A nanobody against the KTSC domain-containing protein from Mucilaginibacter

The target is the KTSC domain-containing protein: MAPIKMHPYGKLGHDSGVVAYAFDKTSILLVFRDDHYYLYNSDKPGLQHVKKMIALAKKGEGLSTYISQHEDVRNNYKDRWTKSDFAEDLL

The binder we start from is a nanobody, numbered here straight along its chain: QVQLQESGGGLVQPGGSLRLSCSASGSSFSTSIVGWYRQALGKQRELVANIITDEYITYIDSVKGRFTISRDNAKNMVYLQMNSLKPEDTAVYFCNALQLYLGSPFKRENYWGQGTQVTVSS

The predicted pose of the binder on its target:
Amino acid sequence: MAPIKMHPYGKLGHDSGVVAYAFDKTSILLVFRDDHYYLYNSDKPGLQHVKKMIALAKKGEGLSTYISQHEDVRNNYKDRWTKSDFAEDLL
Amino acid sequence: QVQLQESGGGLVQPGGSLRLSCSASGSSFSTSIVGWYRQALGKQRELVANIITDEYITYIDSVKGRFTISRDNAKNMVYLQMNSLKPEDTAVYFCNALQLYLGSPFKRENYWGQGTQVTVSS
Repeated sequence: MAPIKMHPYGKLGHDSGVVAYAFDKTSILLVFRDDHYYLYNSDKPGLQHVKKMIALAKKGEGLSTYISQHEDVRNNYKDRWTKSDFAEDLL
Repeated sequence: QVQLQESGGGLVQPGGSLRLSCSASGSSFSTSIVGWYRQALGKQRELVANIITDEYITYIDSVKGRFTISRDNAKNMVYLQMNSLKPEDTAVYFCNALQLYLGSPFKRENYWGQGTQVTVSS
């Protein structure tokens, strides 16, 4: 399995905190301006939301608005990390 | 298997410049979140600079305007240009590559080089 490529989130979403994303068929990982990483998948918030979020990420606008307007997405991510959390996995 | 190798460290006077290089084997930097960390004697390793995408690069405040991280994907190299060096920049500098795997479970792998010593002293 190859590592996933991180894509820049488009200029059209400048008023959002999202700066980058990575995805597969059932998951999206978002990177926010405060260097937090959020994983969304078919478990949380669910596949229908994930598919919409991937489409908005590829479009380059509307993703932050979508997350803030949907309560069942906004606080319903599968997992969250900081960059420091990733580095601490090194032990 | 990914292996990282740093080079370019050394002894330099305050106000001087150094360029650190990091090469990778076994994987491409283009599919990684890459960064430079440093660790001074008796201190915790800290992030210095990070390339999340080529369009989003971050630095800690103490190095902004002095240090520049860059990536050359054709050569599979990452660099840290360090200008206006200060004694407080003295540390071992580590190259880092973070690779992410979406799936169940979500997986992340950090790769580190051996480090290169930078000493800023008159």

Every structure here is modelled, and every verdict on binding rests on a computed estimate of the interface; nothing has been measured.

Problem: We begin with the starting design as the running best, and make two substitutions in CDR3, L100G and G103S. Is this design predicted to bind the target better or worse than the running best?

Solution: Worse, by prediction, so the starting design stays. The binder's Leu100 packs against the target's Phe86 and shares a backbone hydrogen bond with the target's Ile4. Gly100 keeps the hydrogen bond but loses the packing, probably because glycine has no side chain to offer. At 103, a slight touch on the target's Asp24 becomes a slight touch on its Leu39. Nearby, the binder's Phe106 leaves the target's Leu39 and its Arg108 leaves Trp81.

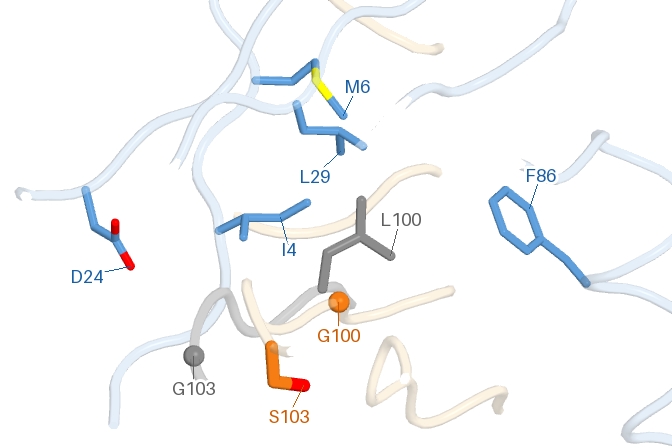
L100G and G103S, with the old side chain in gray, the new one in orange and the target's residues, among them Ile4, Asp24 and Phe86, in blue. Dashes in these pictures mark polar contacts in a single prediction; the text goes by what most predictions agree on, which may be fewer bonds.

Problem: Back to the starting design, and to CDR3 again, with G103V and F106L. What do they do to the binder's predicted affinity?

Solution: Nothing meaningful; it is expected to hold about steady, and the starting design remains the running best. Val103 gains packing on the target's Met1. Leu106 keeps only Trp81 out of the four target residues that Phe106 covers, giving up Leu29, Leu39 and Phe86. The binder's Ser28 and Thr31 pick up the target's Pro3 and Lys5, and these gains may offset the losses.

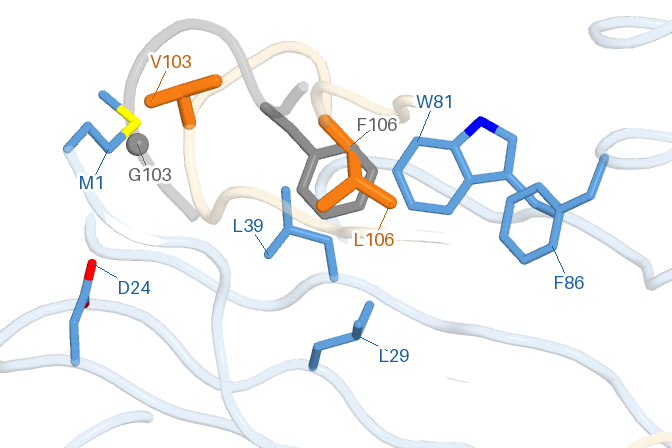
G103V and F106L, near the target's Met1, Asp24, Leu29, Leu39, Trp81 and Phe86.

Problem: Now two tyrosines change, one in CDR2 and one in CDR3: Y56F and Y101S. Do they cost us anything in predicted binding?

Solution: Yes, the model expects a loss, and the starting design stays. The binder's Tyr56 packs on the target's Val19 and hydrogen-bonds to the backbone of Arg33. Phe56 still packs on both residues, but without a hydroxyl it cannot make that hydrogen bond. Ser101 keeps the target's Met1 and loses Ala2 and Pro3, which Tyr101 also covers. A new salt bridge from the binder's Arg108 to the target's Asp79 does not rescue the design. Both substitutions remove something, so we cannot divide the blame.

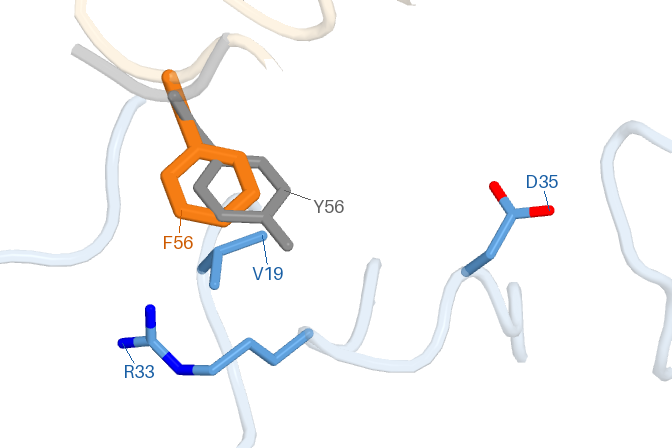
Y56F, beside the target's Val19, Arg33 and Asp35.

Problem: Next come T31N in CDR1 with S104G and F106L in CDR3, still on the starting design. Helpful, harmful or neutral, by prediction?

Solution: Helpful: this design is predicted to bind better and becomes the running best. Residue 31 only brushes the target's Pro3 and Ile4, before and after, and residue 104 has no steady contact either way. Leu106 holds the target's Leu29, Trp81 and Phe86, letting go of Leu39. Next door, the backbone of Gly103 gains a hydrogen bond to the target's Asp24. Perhaps glycine at 104 frees the loop to make it, but the three substitutions are not separated. F106L also appears in the previous design but one, without a gain there.

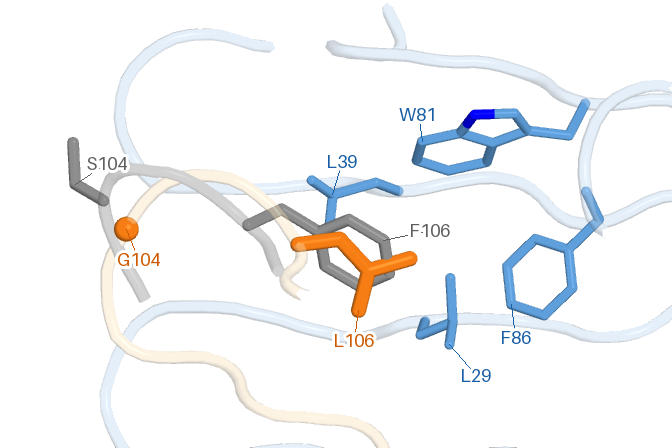
S104G and F106L, near the target's Leu29, Leu39, Trp81 and Phe86.

Problem: On this new running best we try T53G in CDR2 and L100W in CDR3. After these substitutions, does the predicted binding go down?

Solution: Yes, and by a large margin, so the running best is unchanged. Thr53 packs on the target's Met6, His7 and Pro8; Gly53 holds none of them steadily. Trp100 keeps the backbone hydrogen bond with the target's Ile4 and reaches Leu29, Tyr37, Trp81 and Phe86, yet the whole pose shifts. The binder's Tyr56 loses its hydrogen bond to the target's Asp35, and Arg108 loses one to the backbone of Asp85. Tryptophan may simply be too bulky to fit without moving its neighbours.

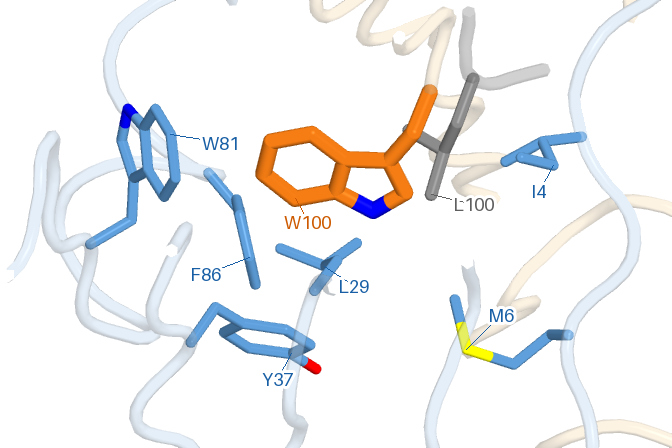
L100W, among the target's Ile4, Met6, Leu29, Tyr37, Trp81 and Phe86.

Problem: Position 100 again, with a slimmer side chain, and a charge removed at 108: L100M and R108V, both in CDR3. Where does this design land relative to the running best?

Solution: About level, by prediction, so nothing is carried forward. Met100 keeps the contacts of Leu100 with the target's Ile4 and Phe86 and adds Tyr37. Val108 keeps only Phe86, whereas Arg108 also packs on Trp81, hydrogen-bonds to the backbone of Asp85 and Phe86, and forms a salt bridge with Asp89. From such a loss we might expect a penalty. The contacts do not really explain its absence, though the binder's own Tyr37 gains a hydrogen bond to the target's Lys83.

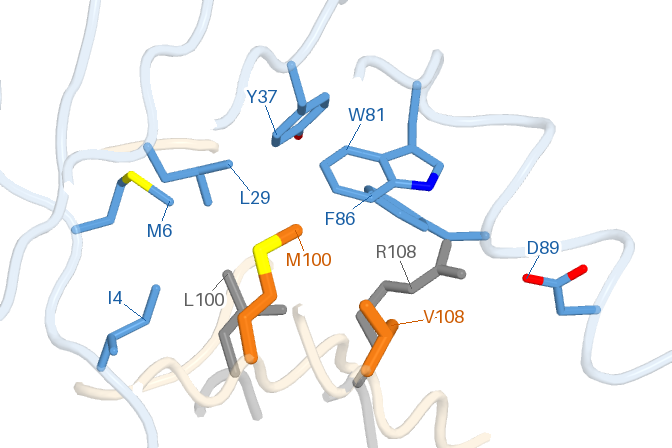
L100M and R108V, near the target's Ile4, Tyr37, Trp81, Phe86 and Asp89.

Problem: Three CDR3 leucines change together: L98V, L102Q and L106W. Would this design bind better or worse than the running best, according to the model?

Solution: Far worse, so the running best stands. Val98 still packs on the target's Phe86 and adds Ala87. Gln102 keeps Ile4 and Asp24 but loses Phe23, plausibly because a polar side chain suits that aromatic neighbour less well than leucine. Trp106 leaves the target's Trp81 and Phe86 for a wide group including Ala22, Phe23, Ser27 and Leu39, with a hydrogen bond to Asp24. Meanwhile the Gly103 backbone loses its own bond to Asp24. More contacts at one position do not guarantee a better prediction.

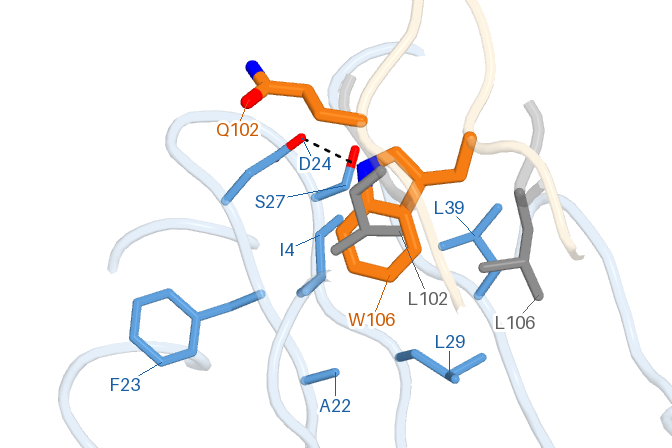
L102Q and L106W, near the target's Ile4, Ala22, Phe23, Asp24, Ser27, Leu29 and Leu39.

Problem: Now E55M in CDR2, with N96M and Y101E in CDR3. What happens to the predicted affinity?

Solution: It falls a long way, and the running best stays. Met55 still packs on the target's Pro8, and Met96 gains Phe86. Glu101, however, keeps only Met1 where Tyr101 also covers Ala2 and Pro3; a charged side chain is probably a poor replacement for an aromatic ring there. The pose shifts too, and the binder's Leu100 loses its backbone hydrogen bond with the target's Ile4. With three substitutions at once, no single one can be blamed.

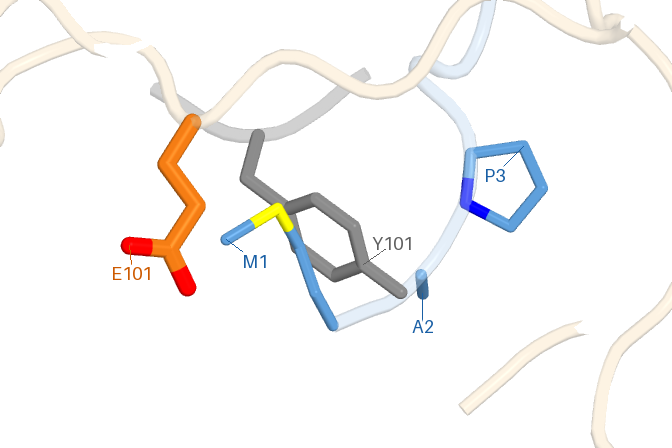
Y101E, beside the target's Met1, Ala2 and Pro3.

Problem: Y56D in CDR2, and L98W and Y101R in CDR3. Is there a cost in predicted binding?

Solution: Yes, a large one, and the design is dropped. The model does not settle on a trustworthy placement, so we have no new contacts to read. We do know what is replaced: Tyr56, which packs on the target's Val19 and hydrogen-bonds to Asp35; Leu98, on Phe86; and Tyr101, on Met1, Ala2 and Pro3. Putting an acid at 56 may set like charges near each other at Asp35, but the three effects cannot be separated.

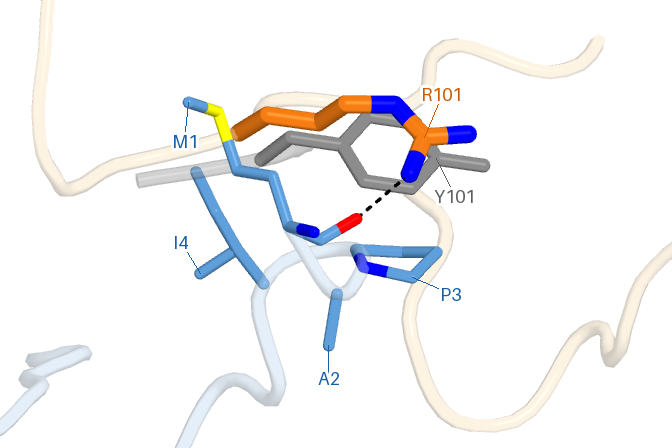
Y101R, with the target's Met1, Ala2, Pro3 and Ile4.

Problem: F29I in CDR1 and P105G in CDR3. How do we rate them: helpful, harmful or neutral?

Solution: Helpful, by prediction, and this design becomes the running best. Neither residue does much directly: position 29 has no steady contact before or after, and Gly105 only grazes the target's Leu39. The gains lie beside them. The side chain of Asn31 now hydrogen-bonds to the backbone of the target's Pro3 and packs on Lys5, while the backbone of Gly104 hydrogen-bonds to Asn41. Glycine is more flexible than proline, which may help the loop settle, though F29I could matter as well.

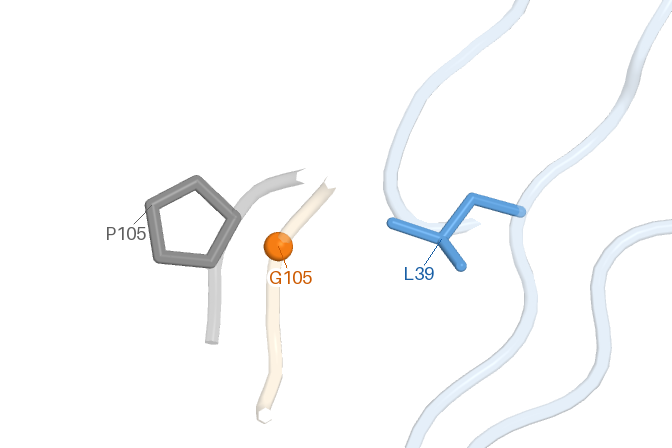
P105G, near the target's Leu39.

Problem: On the new running best, one substitution in each CDR: N31V, T53W and R108I. Does predicted binding go down?

Solution: Yes, far down, and the running best stays. Val31 still packs on the target's Pro3 and Lys5 but loses the hydrogen bond to the backbone of Pro3, since its side chain is nonpolar. Trp53 keeps Pro8 and gains Val19 and Ala20, at the price of Met6 and His7. Ile108 retains Phe86 alone, without the salt bridge to Asp89. Remember that R108V came out level in another pairing, so the loss at 108 may not be the main cause.

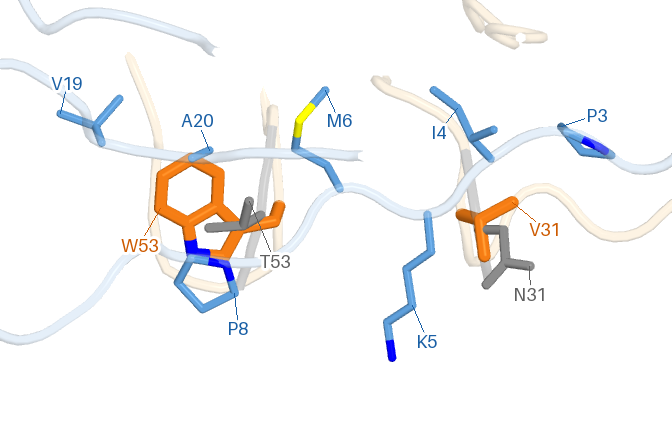
N31V and T53W, near the target's Pro3, Ile4, Lys5, Met6, Pro8, Val19 and Ala20.

Problem: Three more in CDR3: L102N, G104E and L106M. Where does this design sit against the running best?

Solution: Below it, by prediction, so it is set aside. Asn102 keeps the target's Ile4 but loses Phe23 and Asp24, perhaps because it is polar and smaller than leucine. Glu104 has no steady contact, and the backbone hydrogen bond to Asn41 is gone. Met106 leaves Trp81 and Phe86 and turns to residues such as Ala22, Phe23 and Leu39. The pose shifts, and the binder's Tyr56 loses its hydrogen bond to the target's Asp35.

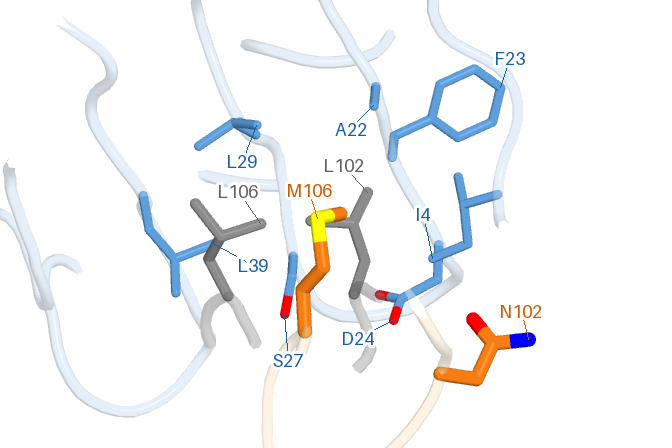
L102N and L106M, with the old binder laid onto the new pose, near the target's Ile4, Ala22, Phe23, Asp24, Ser27, Leu29 and Leu39.

Problem: T53R in CDR2 and L100I in CDR3. Better or worse than the running best, in the model's view?

Solution: Far worse, and the running best holds. Arg53 hydrogen-bonds to the backbone of the target's Met6 and still packs on it, but loses His7 and Pro8 and comes close to Lys5, where two positive charges should repel. Ile100 keeps the backbone hydrogen bond with Ile4 and even adds packing on Ile4 and Leu29. Still, the pose shifts, and the hydrogen bonds from Asn31 to the backbone of Pro3 and from Tyr56 to Asp35 disappear.

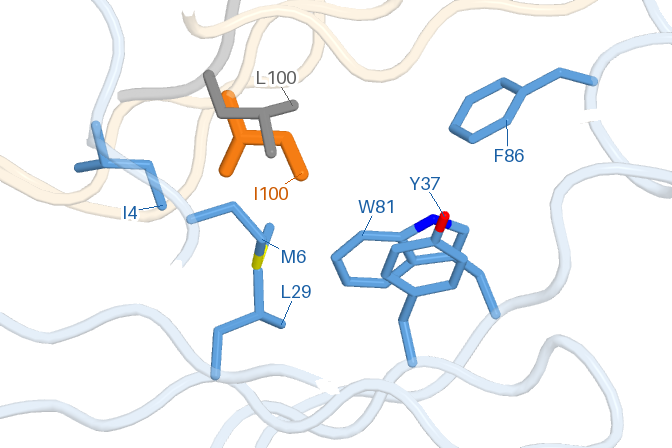
L100I, near the target's Ile4, Met6, Leu29, Tyr37, Trp81 and Phe86.

Problem: Y56K in CDR2, with L102I and L106V in CDR3. What do they do to the expected affinity?

Solution: They lower it greatly, and the running best remains. Lys56 still packs on the target's Val19 but loses both hydrogen bonds of Tyr56, to Asp35 and to the backbone of Arg33; a positive charge near Arg33 is probably unwelcome. Ile102 keeps Ile4 and Phe23, gains Leu29 and Leu39, and loses Asp24. Val106, smaller than leucine, keeps Trp81 and gains Leu39 but gives up Leu29 and Phe86.

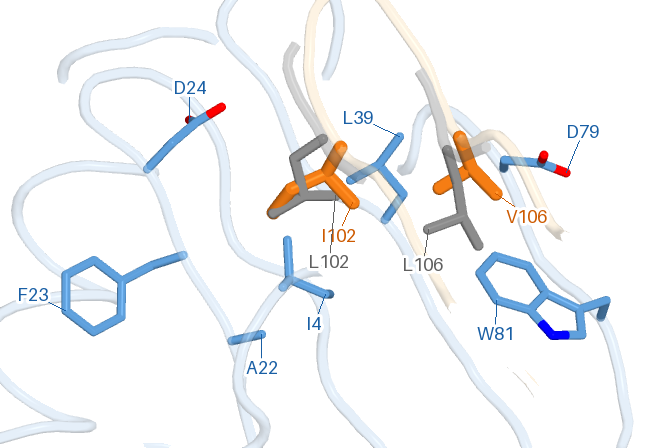
L102I and L106V, near the target's Ile4, Ala22, Phe23, Asp24, Leu39, Asp79 and Trp81.

Problem: L100F and R108K, both in CDR3. Any cost in predicted binding?

Solution: Yes, some binding is predicted to be lost, and the running best stays. Phe100 keeps the backbone hydrogen bond with the target's Ile4 and gains packing on Ile4, Met6, Leu29, Tyr37 and Phe86. Lys108 keeps the salt bridge with Asp89 and the packing on Phe86, but loses Trp81 and the hydrogen bond to the backbone of Phe86. Lysine matches arginine's charge, though not its capacity for several hydrogen bonds, which may be part of the answer.

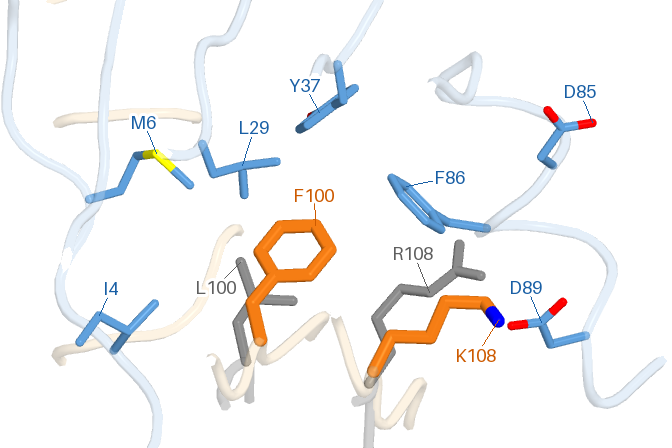
L100F and R108K, near the target's Ile4, Met6, Leu29, Tyr37, Asp85, Phe86 and Asp89.

Problem: T53L in CDR2, with G104L and L106V in CDR3. Helpful, harmful or neutral?

Solution: Harmful, and strongly so by prediction; the running best is kept. Leu53 packs on the same target residues as Thr53, namely Met6, His7 and Pro8, and Leu104 keeps the backbone hydrogen bond to Asn41. Val106 again loses Leu29 and Phe86, as a smaller side chain might. The pose shifts, and Tyr56 and Gly103 lose their hydrogen bonds to the target's Asp35 and Asp24. The contacts do not tell us which substitution starts this.

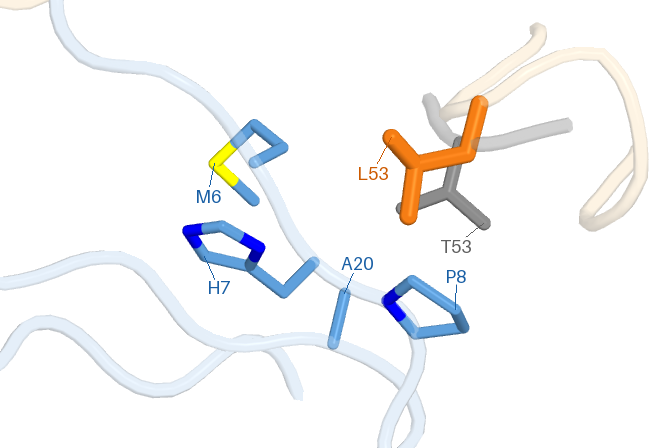
T53L, near the target's Met6, His7, Pro8 and Ala20.

So the overall best is the design that adds F29I and P105G to T31N, S104G and F106L, and it is predicted to bind far better than the starting design: QVQLQESGGGLVQPGGSLRLSCSASGSSISNSIVGWYRQALGKQRELVANIITDEYITYIDSVKGRFTISRDNAKNMVYLQMNSLKPEDTAVYFCNALQLYLGGGLKRENYWGQGTQVTVSS

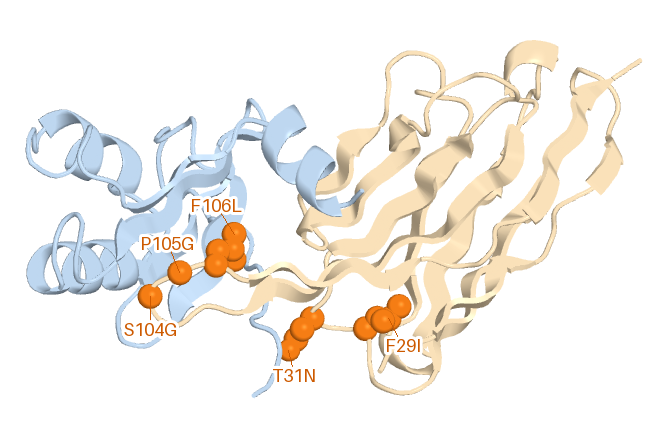
The whole final complex, with the target in pale blue, the binder in pale orange and the side chains that differ from the start as orange spheres.

What, then, does this target want from a binder? The predictions favor tyrosine at 56, with a ring for the target's Val19 and a hydroxyl for hydrogen bonds near Arg33 and Asp35, and tyrosine at 101, lying over Met1, Ala2 and Pro3. Phenylalanine, acid and lysine at 56, and serine or a charge at 101, all appear in weaker designs, though always with other substitutions. They favor keeping threonine at 53: glycine, tryptophan, arginine and leucine all sit in much weaker designs, even when the contacts survive.

In CDR3, the nonpolar surface around Phe23, Leu29, Trp81 and Phe86 suits leucine at 98, 102 and 106. At 106, tryptophan, methionine and valine all accompany losses. At 100, leucine or methionine seems enough, and larger aromatic side chains bring contacts without a predicted gain. Arginine at 108 pairs well with Asp89, but its value is uncertain, since valine came out level once. Asparagine at 31 and glycine at 104 belong to the best design, although their separate shares are unknown. The things to avoid are a positive charge near Lys5, polar side chains at 102, and any substitution chosen only because it adds contacts while the rest of the pose moves.